Client: The target is a YolD-like family protein from Bacillus: MESWEKNFNAWQKSNELIYVEMMKQKKGRTRVYGRLLSFDMNEGYVQIYNDDEKSVHKLSFGEIDHISSTKH

The starting antibody Fv is: VH: QVQLQESGPGLVKPSETLSLTCTVSGGSIGDDYYLWGWIRQPPGKGLEWIGSINSRGKTFYNPSLKSRVTISVDTSKNQFSLKMNSMTAADTAVYYCARLVIFGPPTDESYLRAMLDYWGQGTLVTVSS VL: QSALTQPPSVSGAPGQRVAISCTGSSANINEDNSVHWYQQLPRTAPKLLIYGNNVRMSGVPDRFSGSQSGTSASLVITGLQPEDEADYFCQSQDRSTAAVVFGTGTKVTVL

Modelled complex:
Amino acid sequence: MESWEKNFNAWQKSNELIYVEMMKQKKGRTRVYGRLLSFDMNEGYVQIYNDDEKSVHKLSFGEIDHISSTKH
Amino acid sequence: QVQLQESGPGLVKPSETLSLTCTVSGGSIGDDYYLWGWIRQPPGKGLEWIGSINSRGKTFYNPSLKSRVTISVDTSKNQFSLKMNSMTAADTAVYYCARLVIFGPPTDESYLRAMLDYWGQGTLVTVSS
Amino acid sequence: QSALTQPPSVSGAPGQRVAISCTGSSANINEDNSVHWYQQLPRTAPKLLIYGNNVRMSGVPDRFSGSQSGTSASLVITGLQPEDEADYFCQSQDRSTAAVVFGTGTKVTVL
């Protein structure tokens, strides 16, 4: 919880590339890549800008299996 | 792919009102993380932001133009529009519509990082007597 | 003052490095906003090149780079190519009004 918010603040400030692995009921996971535009710890979501697609992905925390920087 | 296209008259008489419409295709105006903006560029000169609007109709205007500009949105037609009153020769320019991506929640601080990721091709508006 | 200041022109031979400055007041460039860069080829609409000070859009060659420090930002083109000949604009937002502010524009000429 505290580490998530600390990471989100850092990633939003740095514009570093992150990925989100989505929870799926079927086989495989879907990864969404992008830059962290915004997040809301109370409403429980992130918004990711993907510059390849020029698209914004609004993802609820309940849909997320894993979220991390591509650095590491 | 999202596309933006300006439409409206290319010639406006002095003192008359300019009216332009931007039609958005391949995407929805209704999303809450975009603004929709108008920018102009006099021939051979730089870019000037006129104003922006969100999907709920909240407007943001260049303070120097605010008194004669109205921007509106029609989400059912996936369009947004510009009206600019009291046109003069100094208003002759290419007019662009564009999409702005909002970084962060819509707050004063969040709007400080908005960037224009889609532009229309522009339409020349000449103000001539 | 509502414009960011850029040099009117810069030039270089193919393969050389050019840099374009973008300066403003502390209201126009600061830690709370970001500087974005647009390329405008002749008779075309501007195209987003770099956002968030230093993030290249997909498809932009790595010879383009951006940075920001204090009240200034910079766009650097290394290995200058003929197709880089264009106008370049920086853009930020005023801290007090949230108004979108463009730079005065820089013409890059490839000799």

Consultant: Every structure and outcome we discuss is a computed prediction rather than a laboratory measurement.

Client: Numbering sequentially along each chain, the first round swaps R to Y at position 99 of VH. What happens?

Consultant: A large predicted loss. The arginine hydrogen-bonds to the backbone of target K54, and with tyrosine no reliable binding arrangement emerges. A rigid, neutral ring probably cannot stand in for that long, charged donor.

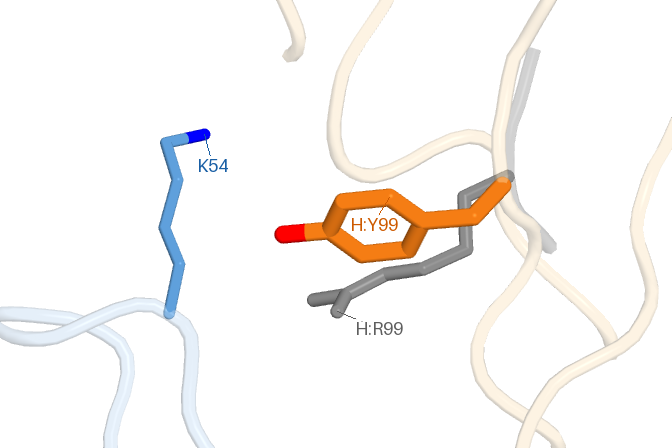
R to Y at VH position 99 beside target K54, with the old side chain gray, the new one orange and the target blue. Dashes in these pictures mark polar contacts in a single prediction; the text follows the consensus of the predictions, so the two can differ.

Client: What about G to Y at position 104, P to Y at 105 and D to M at 117, all in VH?

Consultant: That is expected to reduce affinity sharply. Originally, VH G104 pairs backbones with target L37, VH P105 grazes target S38, and VH D117 hydrogen-bonds to target Y49 and K54. The variant cannot be placed with confidence, so crowding and lost bonding are only possible explanations.

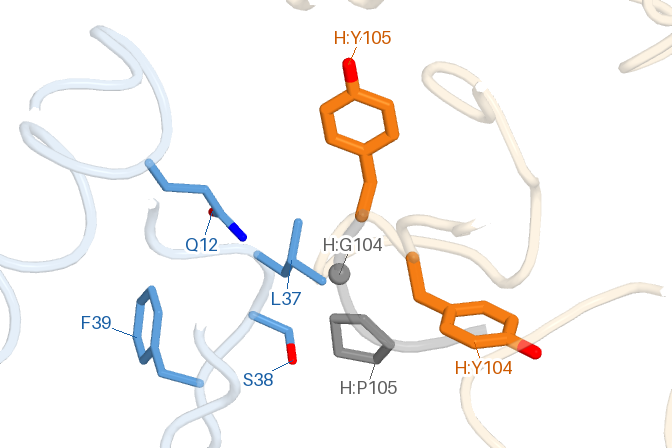
G to Y at VH position 104 and P to Y at 105, overlaid on the earlier pose near target Q12, L37, S38 and F39.

Client: And G to L at VH position 104, with M to K at VL position 57 and S to N at 58?

Consultant: The predicted loss is large. Besides VH G104, this alters VL M57, which lies against target D51 and K54, and VL S58, which hydrogen-bonds to target D52. No dependable complex remains to show which swap hurts.

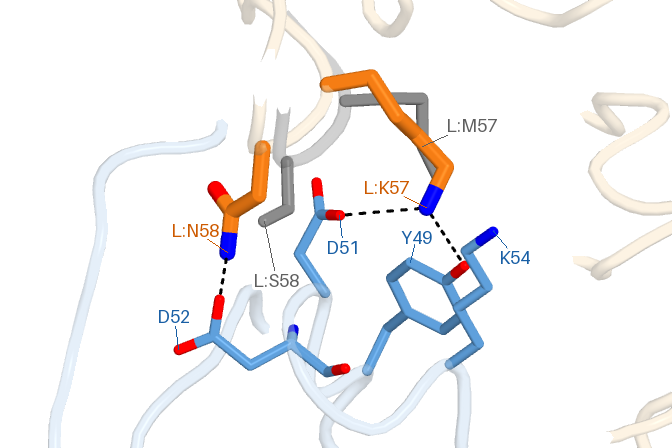
M to K at VL position 57 and S to N at 58, with target Y49, D51, D52 and K54.

Client: How does A to N at position 98 of VL fare?

Consultant: It brings a predicted gain and becomes the working design. Neither residue touches the target steadily, and VL S58 loses its packing against target D51, so the contacts don't explain the gain.

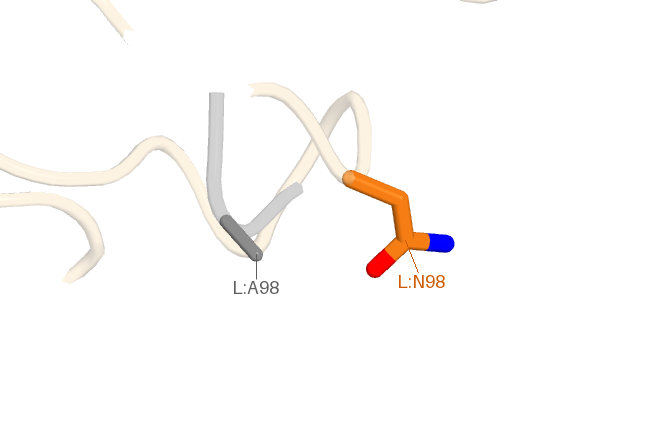
A to N at VL position 98, with no target residue close enough to draw.

Client: Next, in VH: F to Y at position 103, A to S at 114 and M to F at 115?

Consultant: Together they are expected to enhance affinity, and all three carry forward. Either ring at 103 rests on target L37, and neither residue at 114 makes lasting contact. VH F115 spans target L37 and Y49, where methionine reaches only Y49, and its broad hydrophobic face plausibly suits that pair. VH D32 also gains a salt bridge to target K58.

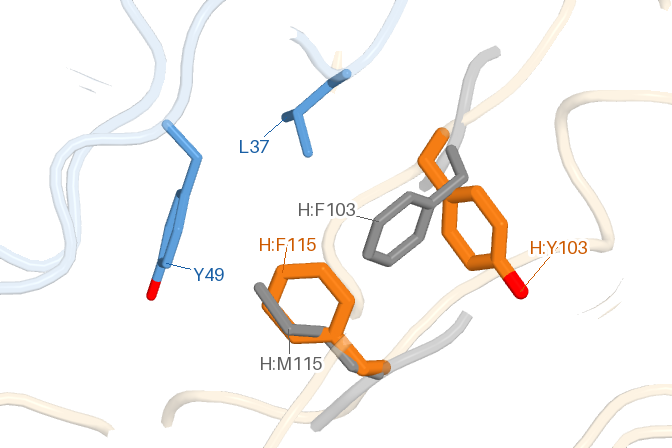
M to F at VH position 115 and F to Y at 103, with target L37 and Y49.

Client: Suppose we reverse just one, F to M at VH position 115?

Consultant: That gives a predicted loss. Methionine keeps target Y49 but gives up L37. This isolates a contribution from the phenylalanine, probably through covering both.

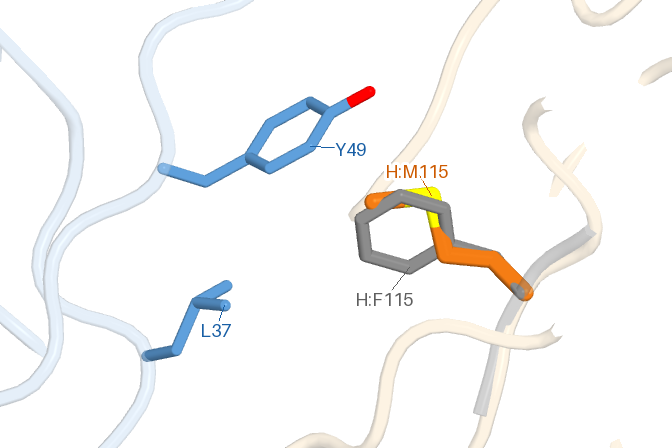
F to M at VH position 115, beside target L37 and Y49.

Client: And F to I at VH position 115?

Consultant: Isoleucine is expected to reduce affinity greatly. It too holds target Y49 without L37, while VL Y51 leaves target D51 and VL N54 gains a hydrogen bond to target N15. Hydrophobicity alone seems insufficient, and the short, branched shape may fit worse than flexible methionine.

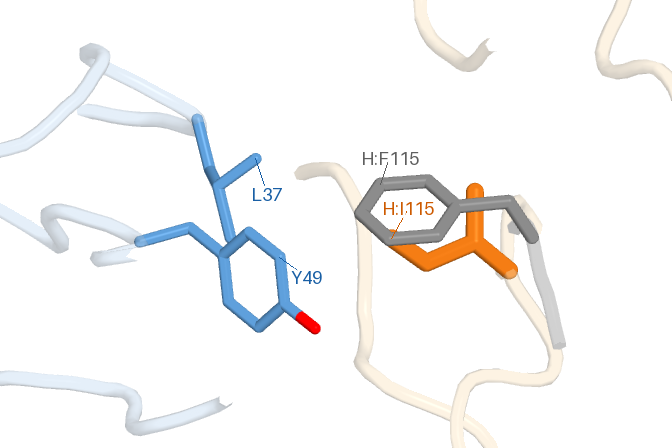
F to I at VH position 115, beside target L37 and Y49.

Client: What of Y to F at VH position 34, P to L at VH 106 and Y to P at VL 51?

Consultant: A large predicted loss. VH F34 still touches target V56 but lacks the hydroxyl that bonds to its backbone. VH 106 moves from target D40 and Y45 to S38, and VL 51 trades target Y49 and D51 for N15 and R35. The salt bridge to target K58 also goes, as does the contact between VH F115 and target L37. No single swap can be blamed.

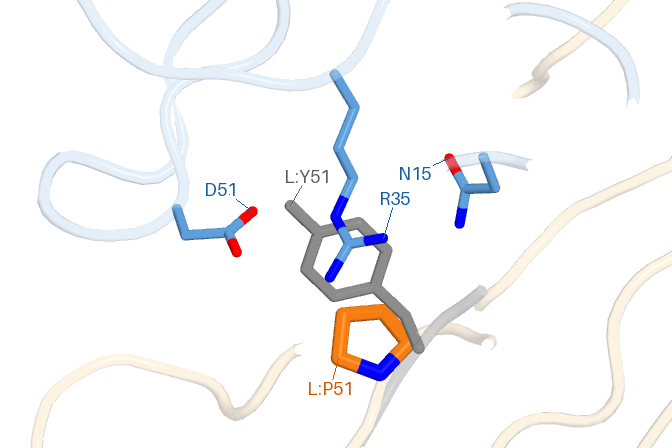
Y to P at VL position 51, with the old binder overlaid on the new pose near target N15, R35 and D51.

Client: Now, all in VH: D to E at position 32, Y to D at 103 and D to S at 117?

Consultant: This set is expected to reduce affinity steeply. Glutamate preserves the bridge to target K58, but VH D103 hardly reaches target L37, and VH S117 loses the hydrogen bonds to target Y49 and K54. VH G104 and F115 also release target L37. A charge is probably a poor partner for that leucine.

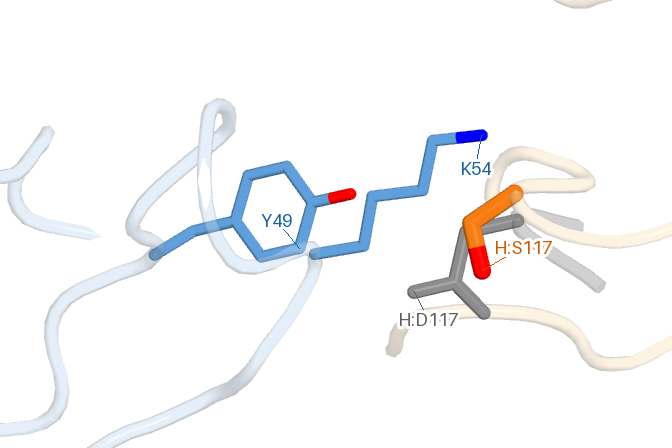
D to S at VH position 117, with target Y49 and K54.

Client: What if D to E at VH position 32 comes with F to L at VH 115 and V to S at VL 55?

Consultant: The result is a large predicted loss. Here the bridge to target K58 fades, and leucine holds neither target L37 nor Y49. Serine exchanges packing on target N15 and R35 for a hydrogen bond to N15, while VL G52 loses its own. The new bond apparently cannot compensate.

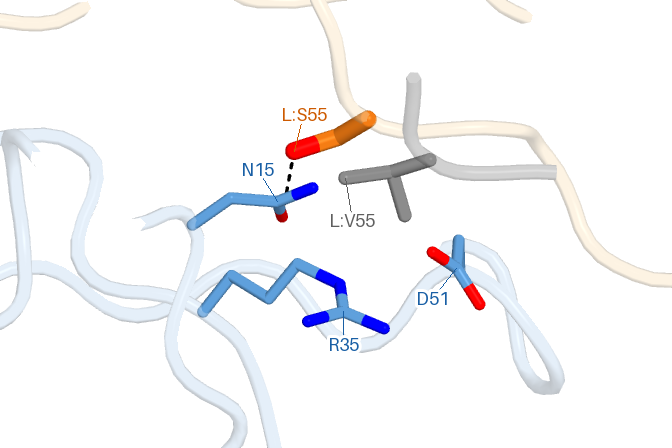
V to S at VL position 55, with target N15, R35 and D51.

Client: How about F to G at VH position 115, Y to V at VH 118 and Y to D at VL 51?

Consultant: Expect a severe predicted loss. These swaps remove rings that cover target L37, Y49, D51 and K54. The resulting placement is too uncertain to read, plausibly because so much packing surface disappears.

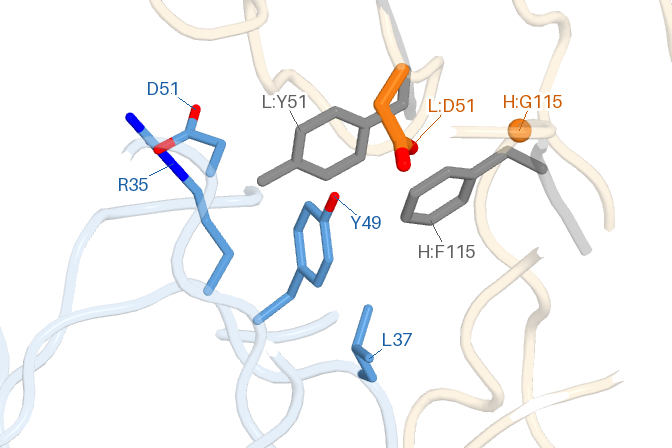
Y to D at VL position 51 and F to G at VH 115, overlaid on the earlier pose near target R35, L37, Y49 and D51.

Client: And F to L at VH position 115, Y to W at VH 118 and S to T at VL 58?

Consultant: They are expected to reduce affinity substantially. Tryptophan keeps the contact with target K54, and threonine extends serine's hydrogen bonding from target D52 to D51. But leucine again loses target L37 and Y49, and VL Y51 slips off target D51. The earlier single swaps make VH 115 the likeliest culprit.

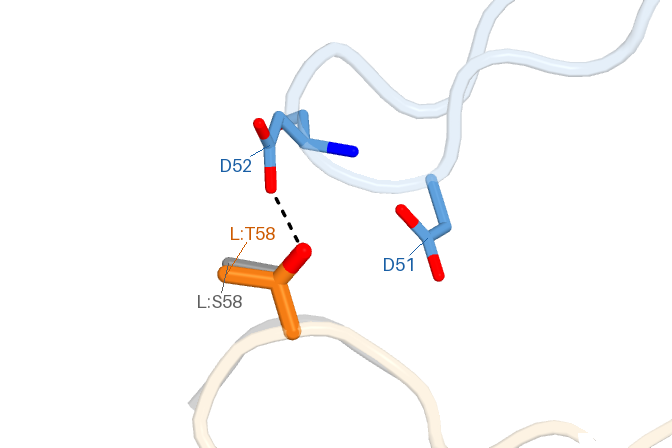
S to T at VL position 58, with target D51 and D52.

Client: What follows from D to E at position 32, G to P at 104 and D to R at 117 in VH?

Consultant: A large predicted loss, with no trustworthy pose. The old residues bond to target K58, L37, Y49 and K54. Proline restricts the backbone and removes its amide hydrogen, while arginine brings positive charge near target K54. Either could be disruptive.

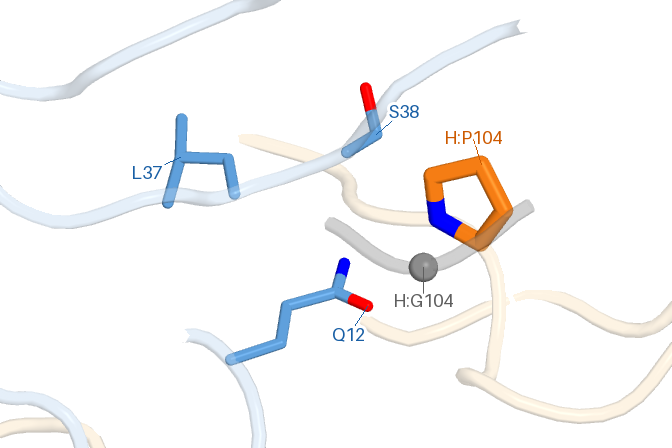
G to P at VH position 104, overlaid on the earlier pose near target Q12, L37 and S38.

Client: Then G to A at VH position 104, P to N at VH 106 and G to E at VL 52?

Consultant: This combination is expected to enhance affinity and becomes the working design. The backbone bond at VH 104 moves from target L37 to S38, VH 106 lets go of target D40 and Y45, and VL 52 keeps its backbone bond to target N15. Elsewhere, VH V101 meets target V56, and hydrogen bonds form from VH I102 to target Q47 and from VL N54 to target N15. The loops may settle better, though no swap earns individual credit.

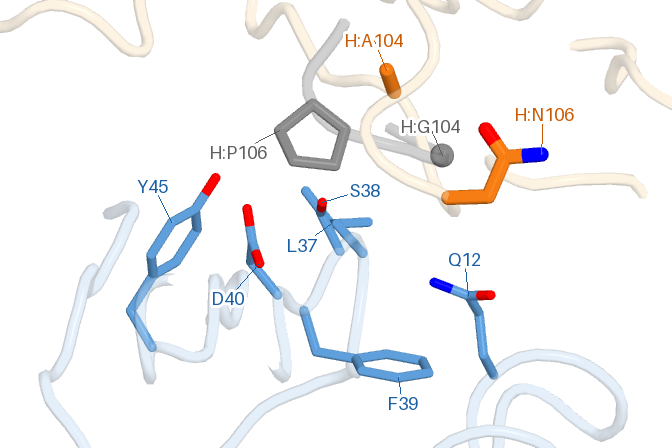
G to A at VH position 104 and P to N at 106, with target L37, S38, D40 and Y45 among the residues drawn.

Client: What does T to S at VH position 107 do?

Consultant: Predicted affinity is about level, so threonine stays. Both touch target D40, and serine adds hydrogen bonds to target S38, F39 and Y45. These may merely repay the cost of displacing water.

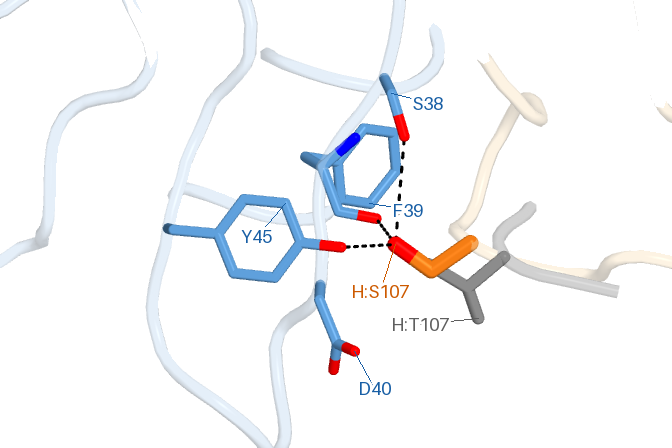
T to S at VH position 107, with target S38, F39, D40 and Y45.

Client: And going back, A to G at VH position 104?

Consultant: There is no appreciable predicted change, and alanine remains. Glycine loses the bond to target S38 and only brushes it and L37. That bond looks dispensable, suggesting the earlier gain owes more to VH N106, VL E52 or both.

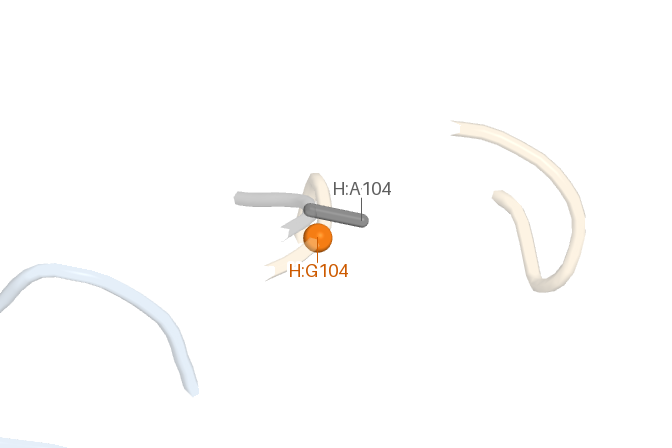
A to G at VH position 104, with no target residue close enough to draw.

Client: What about Y to E at VL position 51?

Consultant: It is expected to reduce affinity markedly. This framework tyrosine nestles against target R35, Y49 and D51 and hydrogen-bonds to D51. Glutamate scarcely reaches them, the binder shifts, and VH loses its bonds to target Q47 and S38. The ring probably braces the interface, and target D51 may repel an acid.

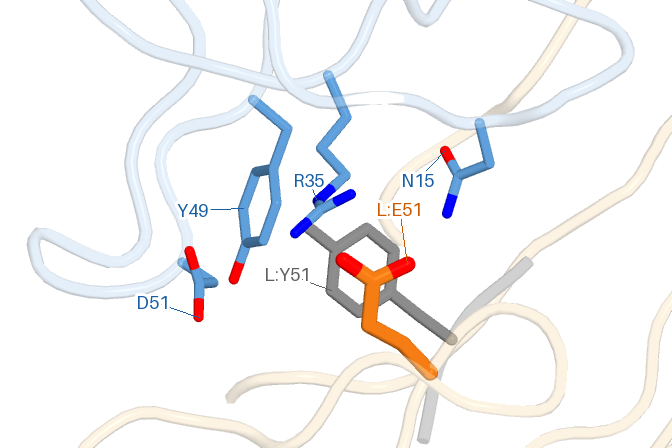
Y to E at VL position 51, with target N15, R35, Y49 and D51.

Client: And I to L at VH position 102?

Consultant: The prediction is essentially unchanged, so isoleucine stays. Both bond to target Q47 through their backbone, which probably explains the tolerance.

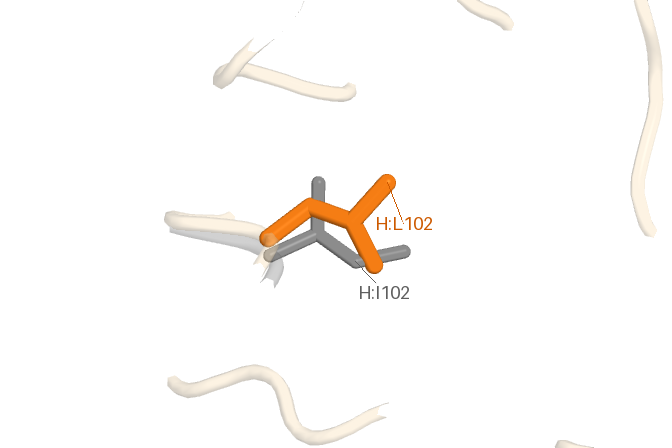
I to L at VH position 102, with no target residue close enough to draw.

Client: Which design comes out best overall?

Consultant: The working design from round fourteen, with a confidently modelled interface and a large predicted gain over the start. It carries VH Y103, A104, N106, S114 and F115, plus VL E52 and N98: VH: QVQLQESGPGLVKPSETLSLTCTVSGGSIGDDYYLWGWIRQPPGKGLEWIGSINSRGKTFYNPSLKSRVTISVDTSKNQFSLKMNSMTAADTAVYYCARLVIYAPNTDESYLRSFLDYWGQGTLVTVSS VL: QSALTQPPSVSGAPGQRVAISCTGSSANINEDNSVHWYQQLPRTAPKLLIYENNVRMSGVPDRFSGSQSGTSASLVITGLQPEDEADYFCQSQDRSTNAVVFGTGTKVTVL

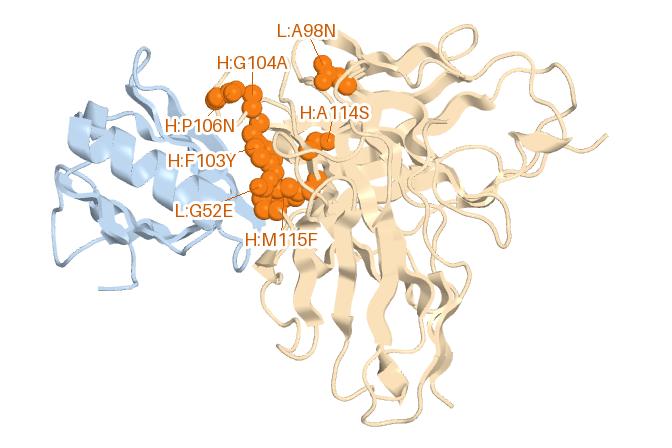
The whole final complex, with the target pale blue, the binder pale orange and side chains that differ from the start as orange spheres.

Client: So what does this target want from a binder?

Consultant: The predictions most clearly favor phenylalanine at VH 115 across target L37 and Y49, tyrosine at VL 51 against target R35, Y49 and D51, and arginine at VH 99 bonding to the backbone of target K54.

With less certainty, since these change only in groups, they favor aspartates at VH 117 for target Y49 and at VH 32 for target K58. Likewise, they favor aromatic rings at VH 34, 103 and 118 for target V56, L37 and K54 respectively, and a small hydrogen-bonding residue at VL 58 for target D52.

Conservative swaps at VH 102, 104 and 107 appear tolerated. The predictions argue against bulky residues or proline at VH 104, though only from combined swaps, and against giving up the central aromatic rings, even when new hydrogen bonds appear elsewhere.